The target, epoxyqueuosine reductase QueH from Thermotoga maritima: MGTVLIHVCCAPDLLTTIFHVRDAEFFFYNPNIQPLSEYEKRREAVDKVANHFSLNVRYGEYSTEEIRKWYTAVKDYKDLGEGSKRCERCISFLLERTAQEARKRGHESFSTTLLASPRKNLPMIENIGKTIEEKYGVKFFFKNFRKGGAYQEGVRLSKELGIYRQNYCGCVFSLLERREKHAEISRKRGHM

The starting binder, a nanobody: EVQLVESGGGLVKPGGSLRLSCAASGRTFNKAINAWFRQAPGKEREFVSAILPSGFVLYADSVKGRFTISRDNAKNSLYLQMNSLRAEDTAVYYCAALGFDEGDDPDGIEDYWGQGTLVTVSS

Structure prediction before any mutation:
Amino acid sequence: MGTVLIHVCCAPDLLTTIFHVRDAEFFFYNPNIQPLSEYEKRREAVDKVANHFSLNVRYGEYSTEEIRKWYTAVKDYKDLGEGSKRCERCISFLLERTAQEARKRGHESFSTTLLASPRKNLPMIENIGKTIEEKYGVKFFFKNFRKGGAYQEGVRLSKELGIYRQNYCGCVFSLLERREKHAEISRKRGHM
Amino acid sequence: EVQLVESGGGLVKPGGSLRLSCAASGRTFNKAINAWFRQAPGKEREFVSAILPSGFVLYADSVKGRFTISRDNAKNSLYLQMNSLRAEDTAVYYCAALGFDEGDDPDGIEDYWGQGTLVTVSS
Repeated sequence: MGTVLIHVCCAPDLLTTIFHVRDAEFFFYNPNIQPLSEYEKRREAVDKVANHFSLNVRYGEYSTEEIRKWYTAVKDYKDLGEGSKRCERCISFLLERTAQEARKRGHESFSTTLLASPRKNLPMIENIGKTIEEKYGVKFFFKNFRKGGAYQEGVRLSKELGIYRQNYCGCVFSLLERREKHAEISRKRGHM
Repeated sequence: EVQLVESGGGLVKPGGSLRLSCAASGRTFNKAINAWFRQAPGKEREFVSAILPSGFVLYADSVKGRFTISRDNAKNSLYLQMNSLRAEDTAVYYCAALGFDEGDDPDGIEDYWGQGTLVTVSS
């Protein structure tokens, strides 16, 4: 079988994913992540995991133009909240780019670390992957990456290695929604 | 270490215009999301508009086409031009700089807020 190209959303889900699939090429492509400092922290965390496990990670474009393309794909659903059609459109955008990259580079299949996330709708991601497979002629490799103790091992390794763990999905709309629930004045925020 | 000071609020009649300003001190403010939020009496704080570090702008649907956000990097300042004002725009308006990276600190990400400026739209 040819090498699978796996979209990487974040380091914790990557740790869970490699429990099942390590002989792969990984593709960190996330124009959805805002602000730049959050993107950089997630990228650094992925790079740390990649170095520790000798993974082959390619870093996709994070530019004003790529961010605009992402925004255009999701803007009509921006007010629907996390987990809604907005997130479906966001995942579709990311996976379509991953399939295009897989085709360009001669991979036979593509997948995503989003299948390791405990809060994602796996049937919805499978349907997105099948639609993209038909469009681009690159197989979607579907697997529940959380199974077999992988999720627990990913959490354990994340803590052991001191991996940055995000506290929102990364998209600007989720970030702004979280800020709407704060007290009237906040001077400083910290989290563990 | 970042201080944000809003100005330009006041009393205006429906259909009128105001321009809010937010001056930042301490750090270069354009590496964060620069945003306006507002809070009307008895309501939760709501998003109004933002500029991303990339320069891309966002608006809440309720203000789209009436409000224009802008940023002057040389003056380290954020602006909100508010046109066609309505009674429901009455609120305290807050400037925010969201998502500063604090270096190697485990808490890593900081938000800064101004004290607010009152906008009253009334006959």

The site on QueH is largely helical, taking in the stretches around Q34–K41, Y62–D79 and V172–E180. Numbering is sequential along each chain and follows no antibody scheme. All structures and binding effects here are computed, and none has been tested experimentally.

## Design 1

Q: Does the binder lose affinity with I109→L and E110→L in CDR3?

A: No, predicted affinity is preserved, so the starting design remains the current lead. The binder shifts, and position 109 trades target E38 for target P35 and Y168. Binder E110 has little contact to lose, only grazing target K188 and R189.

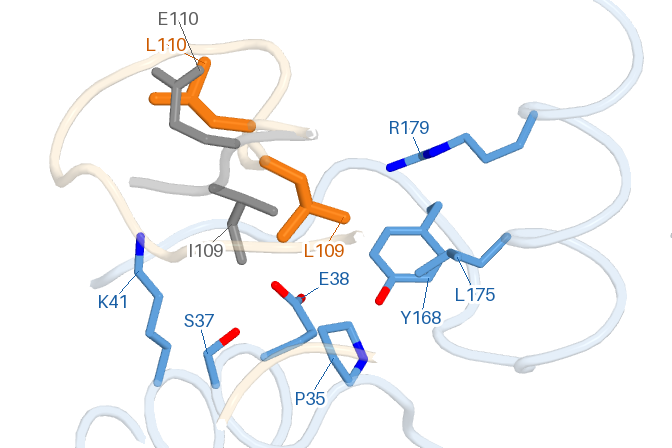
I109→L and E110→L, with old side chains gray, new ones orange and target residues, including P35, E38 and Y168, blue. Here and below, any dashes link polar atoms that lie close in one sampled model; the text counts only contacts that most of the models share.

## Design 2

Q: Is S54→I in CDR2 worth making?

A: Probably, yes. A gain in binding is predicted, and this becomes the current lead. Position 54 moves from target T64 to target I67, which binder F56 now also touches. Isoleucine plausibly suits this nonpolar neighbor better than a small, polar serine.

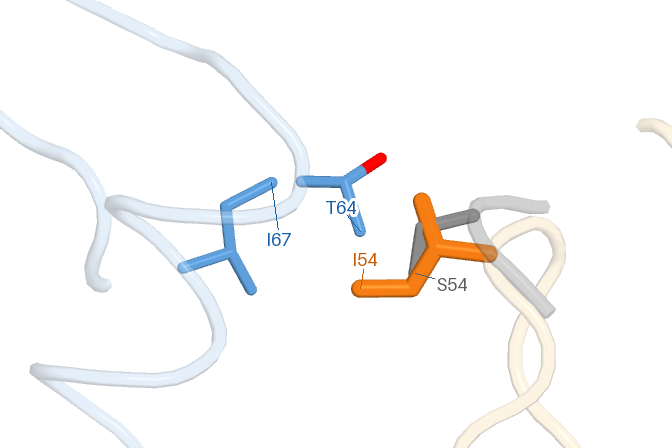
S54→I with target T64 and I67.

## Design 3

Q: What does P106→D in CDR3 do to affinity?

A: Nothing meaningful is predicted, and the lead stands. Neither residue touches the target consistently, although the binder settles differently.

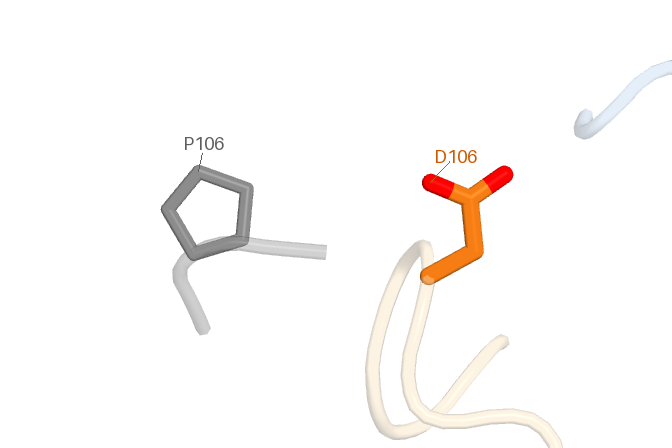
P106→D, with the old binder overlaid on the new pose and no target residue near enough to draw.

## Design 4

Q: Before ordering P53→H in CDR2 with P106→D, should we expect binding to suffer?

A: No, predicted binding improves greatly, and both enter the lead. Where proline only brushes target Q34, H53 rests against target L36 and Y62. The binder shifts, and its K31 forms a salt bridge with target E40. D106 still lacks a steady contact and is neutral alone, so histidine probably drives the gain.

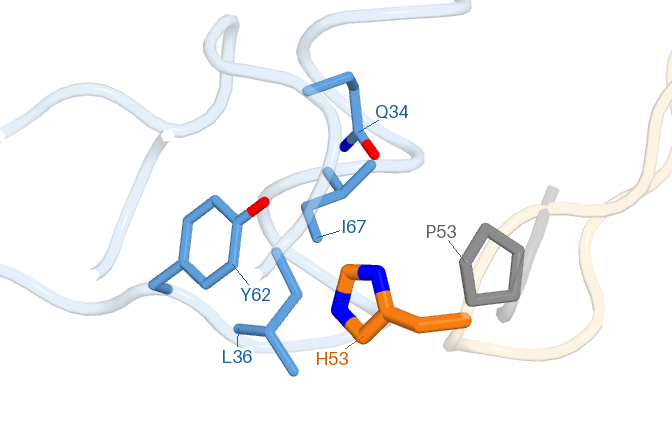
P53→H with target Q34, L36 and Y62.

## Design 5

Q: How would I33→H in CDR1 and D111→Y in CDR3 change engagement with the target?

A: They weaken predicted engagement sharply and are dropped. In the lead, I33 lies against target Q34 and P35, while D111 pairs with the positive charge of target R179. Losing either could matter, but the variant cannot be placed reliably, so its contacts are unknown.

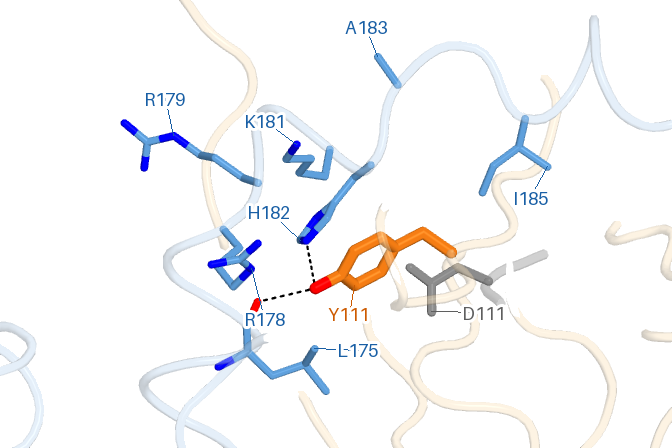
D111→Y with target L175, R178 and R179.

## Design 6

Q: Would F56→W in CDR2, with L98→Y and D111→L in CDR3, make binding worse or better?

A: Neither, by prediction, and the lead is unchanged. W56 stays on target Y71, Y98 moves from target R179 to target L175 and L176, and L111 touches target R179 and E180 without the former salt bridge. New packing in the shifted complex may offset that loss.

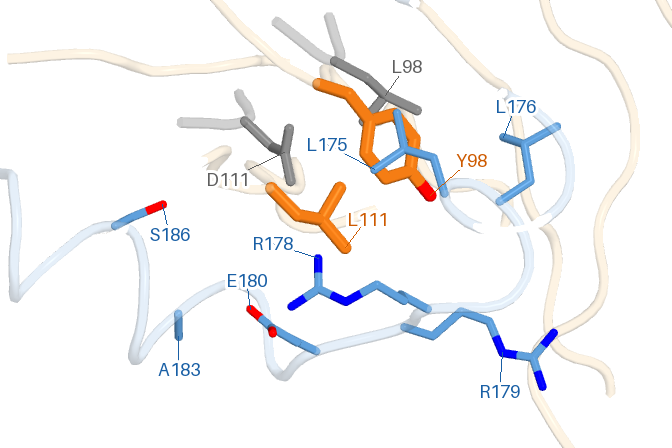
D111→L and L98→Y with target L175, L176, R179 and E180.

## Design 7

Q: Does the L98→E variant lose affinity?

A: Yes, a large loss is predicted, so leucine stays. Glutamate gains a salt bridge to target R179 but also lies against target L175, while binder H53 loses target Y62. Burying a charge beside a nonpolar residue may cost more than the bridge repays.

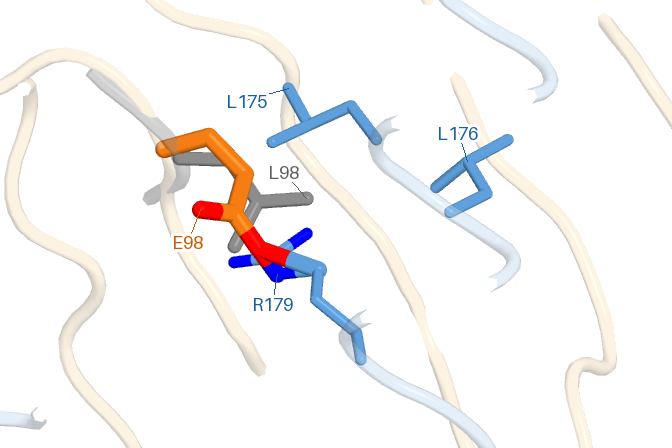
L98→E with target L175, L176 and R179.

## Design 8

Q: Are H53→V in CDR2 and G108→D in CDR3 worth making?

A: Probably not; predicted binding falls steeply, and neither is kept. Valine retains target L36 but loses target Y62, D108 only skims target K41 and H191, and the binder shifts. Either the shorter reach at 53 or the loss of glycine's flexibility could be responsible.

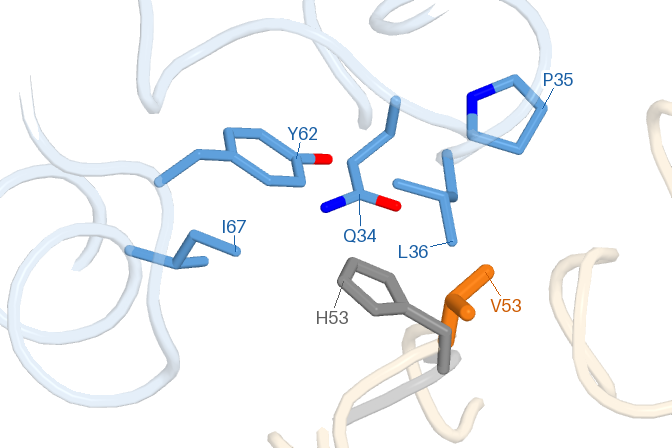
H53→V with target L36 and Y62.

## Design 9

Q: What do A32→S in CDR1 and I109→L in CDR3 do to affinity?

A: They raise predicted affinity and join the lead. Position 32 still just grazes target P35, while position 109 extends from target E38 to target S37 and K41 as well. That broader fit may help, though neither replacement is tested alone.

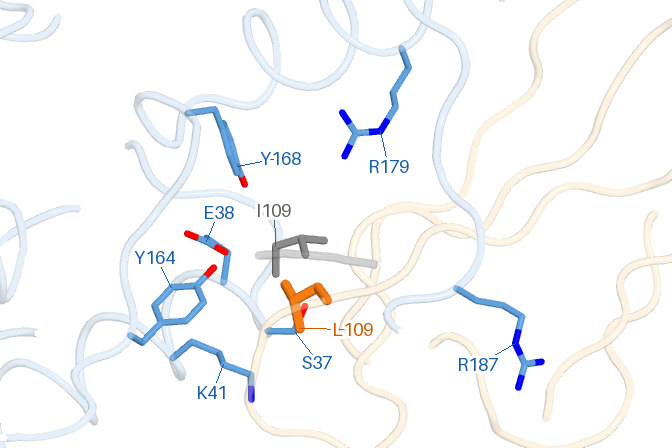
I109→L with target S37, E38 and K41.

## Design 10

Q: Before E110→L goes on the order sheet, does it hurt binding?

A: No, it is predicted to be essentially neutral, and the lead stands. Leucine gives up a hydrogen bond to the backbone of target K188 but still leans on that residue, suggesting the bond is dispensable.

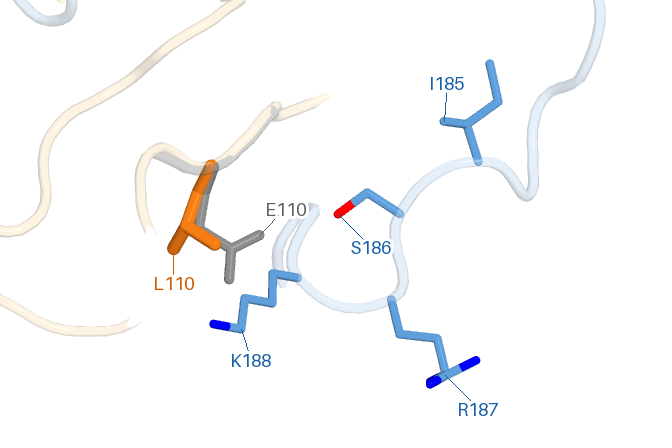
E110→L with target R187 and K188.

## Design 11

Q: How would N30→W in CDR1 and D106→Y in CDR3 change engagement?

A: Predicted engagement is unchanged, and neither is adopted. Both positions previously make little contact; now W30 touches target L36, and Y106 makes a backbone hydrogen bond with target K41. Losses elsewhere, including binder D61's salt bridge to target K78, may cancel these gains.

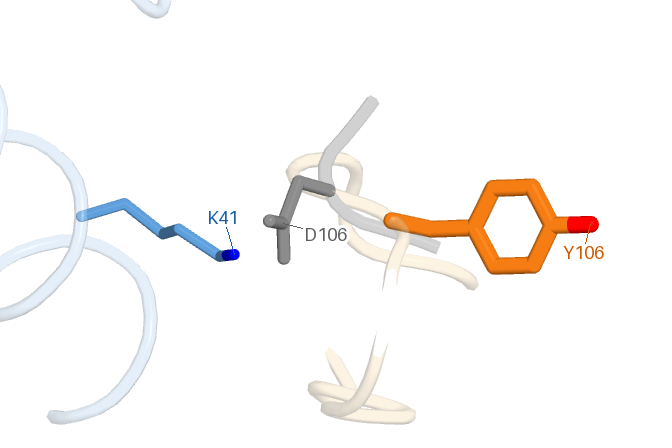
D106→Y with target K41.

## Design 12

Q: Would S32→N in CDR1 and L58→H in CDR2 make binding worse or better?

A: Worse, by prediction, so both are discarded. Position 32 remains marginal. H58 hydrogen-bonds to target Y71 but gives up leucine's contact with target V172. A polar ring may suit this greasy patch poorly, though its effect is not isolated.

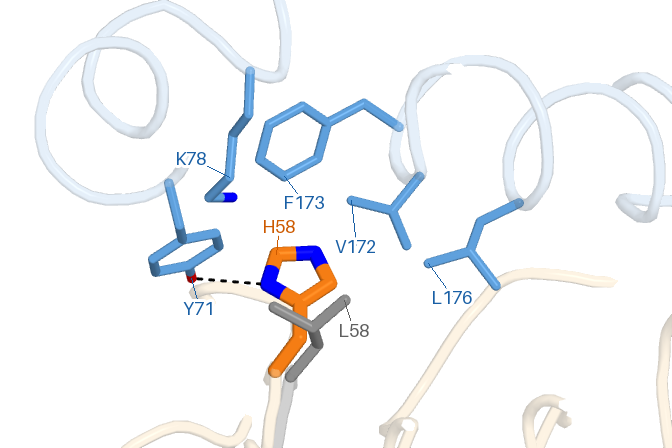
L58→H with target Y71, K78, V172 and F173.

## Design 13

Q: Does the binder lose affinity with F56→L and V57→T in CDR2, plus D107→S in CDR3?

A: No, it gains predicted affinity and becomes the current lead. L56 keeps target R68 and Y71, and position 57 still has no consistent partner. Position 107 goes from brushing target Y164 to a backbone hydrogen bond with target K41, which also gains a salt bridge from binder D101. CDR3 may sit better, but the credit cannot be divided.

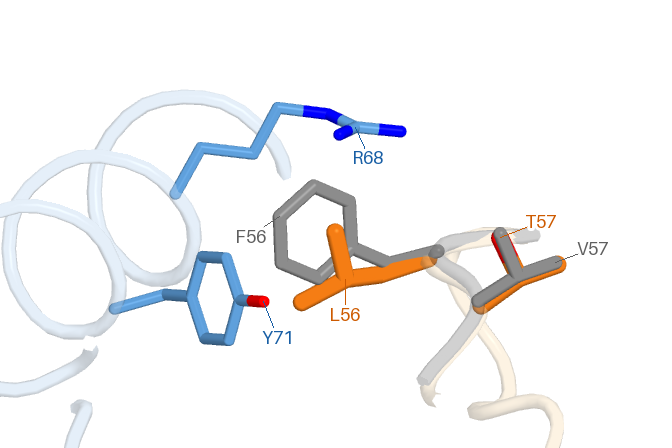
F56→L and V57→T with target R68 and Y71.

## Design 14

Q: Is D101→Y in CDR3 worth making?

A: Not for binding; no change is expected, and aspartate stays. Tyrosine exchanges the salt bridge with target K41 for packing against that lysine, apparently an even trade.

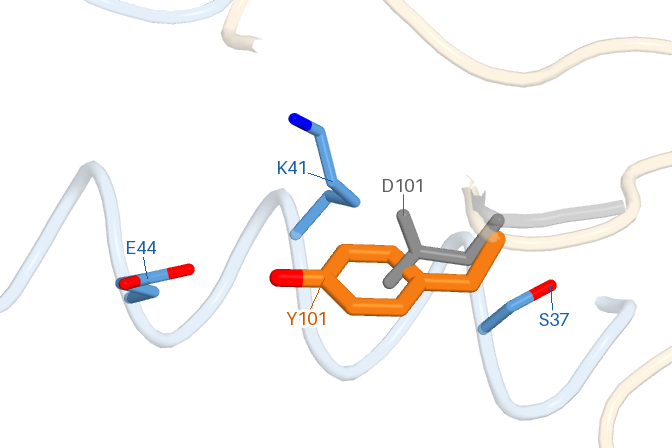
D101→Y with target S37, K41 and E44.

## Design 15

Q: What do I33→V in CDR1 and L56→I in CDR2 do to affinity?

A: Predicted affinity holds steady, as does the lead. V33 loses target Q34 but keeps target P35, V172 and L175, while I56 still meets target R68 and Y71. These similar side chains seem to preserve the important packing.

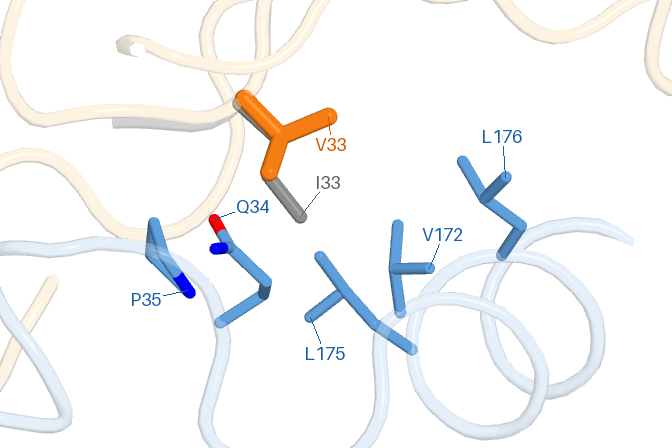
I33→V with target Q34, P35, V172 and L175.

## Design 16

Q: Before ordering I33→W, should we expect it to hurt binding?

A: Yes, predicted binding suffers badly, so isoleucine stays. Tryptophan exchanges target Q34 for target L176, while the binder's framework residue F37 loses target L176, R179 and E180. The bulky ring probably crowds the framework away from that helix.

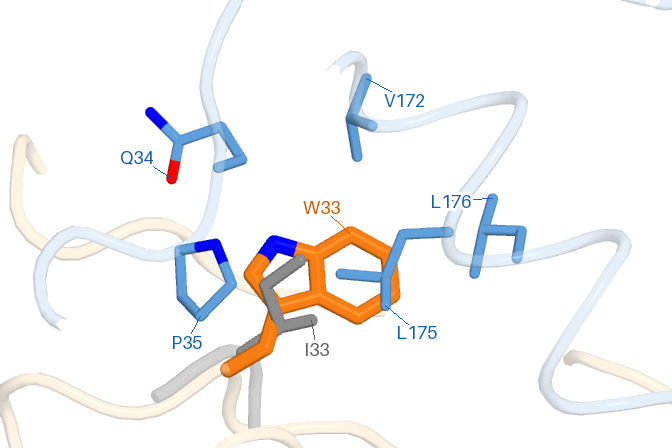
I33→W with target P35, V172, L175 and L176.

## Design 17

Q: How would L56→Y and L58→M in CDR2, with G99→R in CDR3, change engagement?

A: They weaken predicted engagement and are not kept. Y56 adds a hydrogen bond to target R68, and M58 leaves target Y71 for target F173 and L176. R99 keeps glycine's backbone bond to target S37 and adds contacts including a salt bridge to target E38, but approaches the positive target R179. Repulsion or crowding may outweigh the additions, though no single replacement can be blamed.

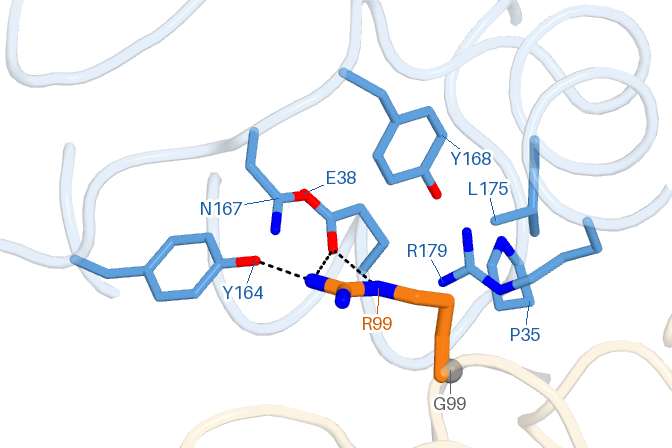
G99→R with target E38, Y164, Y168 and R179.

## What the predictions favor

The best design overall is design 13: EVQLVESGGGLVKPGGSLRLSCAASGRTFNKSINAWFRQAPGKEREFVSAILHIGLTLYADSVKGRFTISRDNAKNSLYLQMNSLRAEDTAVYYCAALGFDEGDDDSGLEDYWGQGTLVTVSS

It carries A32→S, P53→H, S54→I, F56→L, V57→T, P106→D, D107→S and I109→L. Its interface is modeled with confidence, and it is predicted to bind far better than the start.

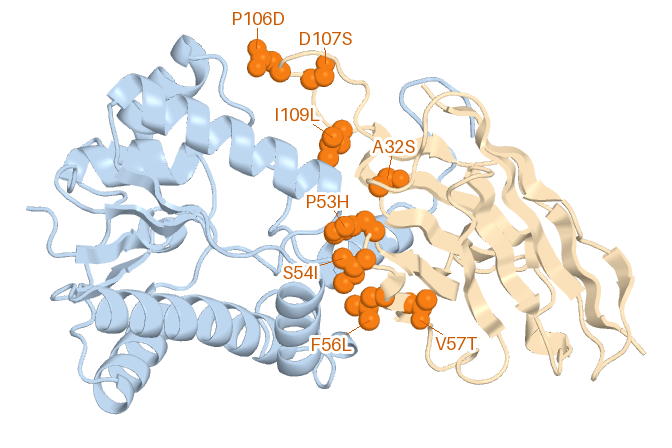
The final complex, with the target pale blue, the binder pale orange and side chains that differ from the start as orange spheres.

In CDR2, the predictions favor histidine at 53 against target L36 and Y62, isoleucine at 54 against target I67, and nonpolar side chains at 56 and 58 around target Y71. Binder position 33 suits a compact, branched residue between target P35 and L175. Framework F37 and F47 cover target L176 and E180, while binder L98, D111 and W113 surround target R179. Along target S37–K41, the favored design combines binder K31 and D101 salt bridges, G99 and S107 backbone bonds, and L109 packing, although 101 also accepts tyrosine. Binder positions 106 and 110 are tolerant.

The predictions most clearly disfavor tryptophan's bulk at 33 and a negative charge at 98. Histidine at 33 or 58, valine at 53 and arginine at 99 are also suspect, though each appears only alongside other replacements.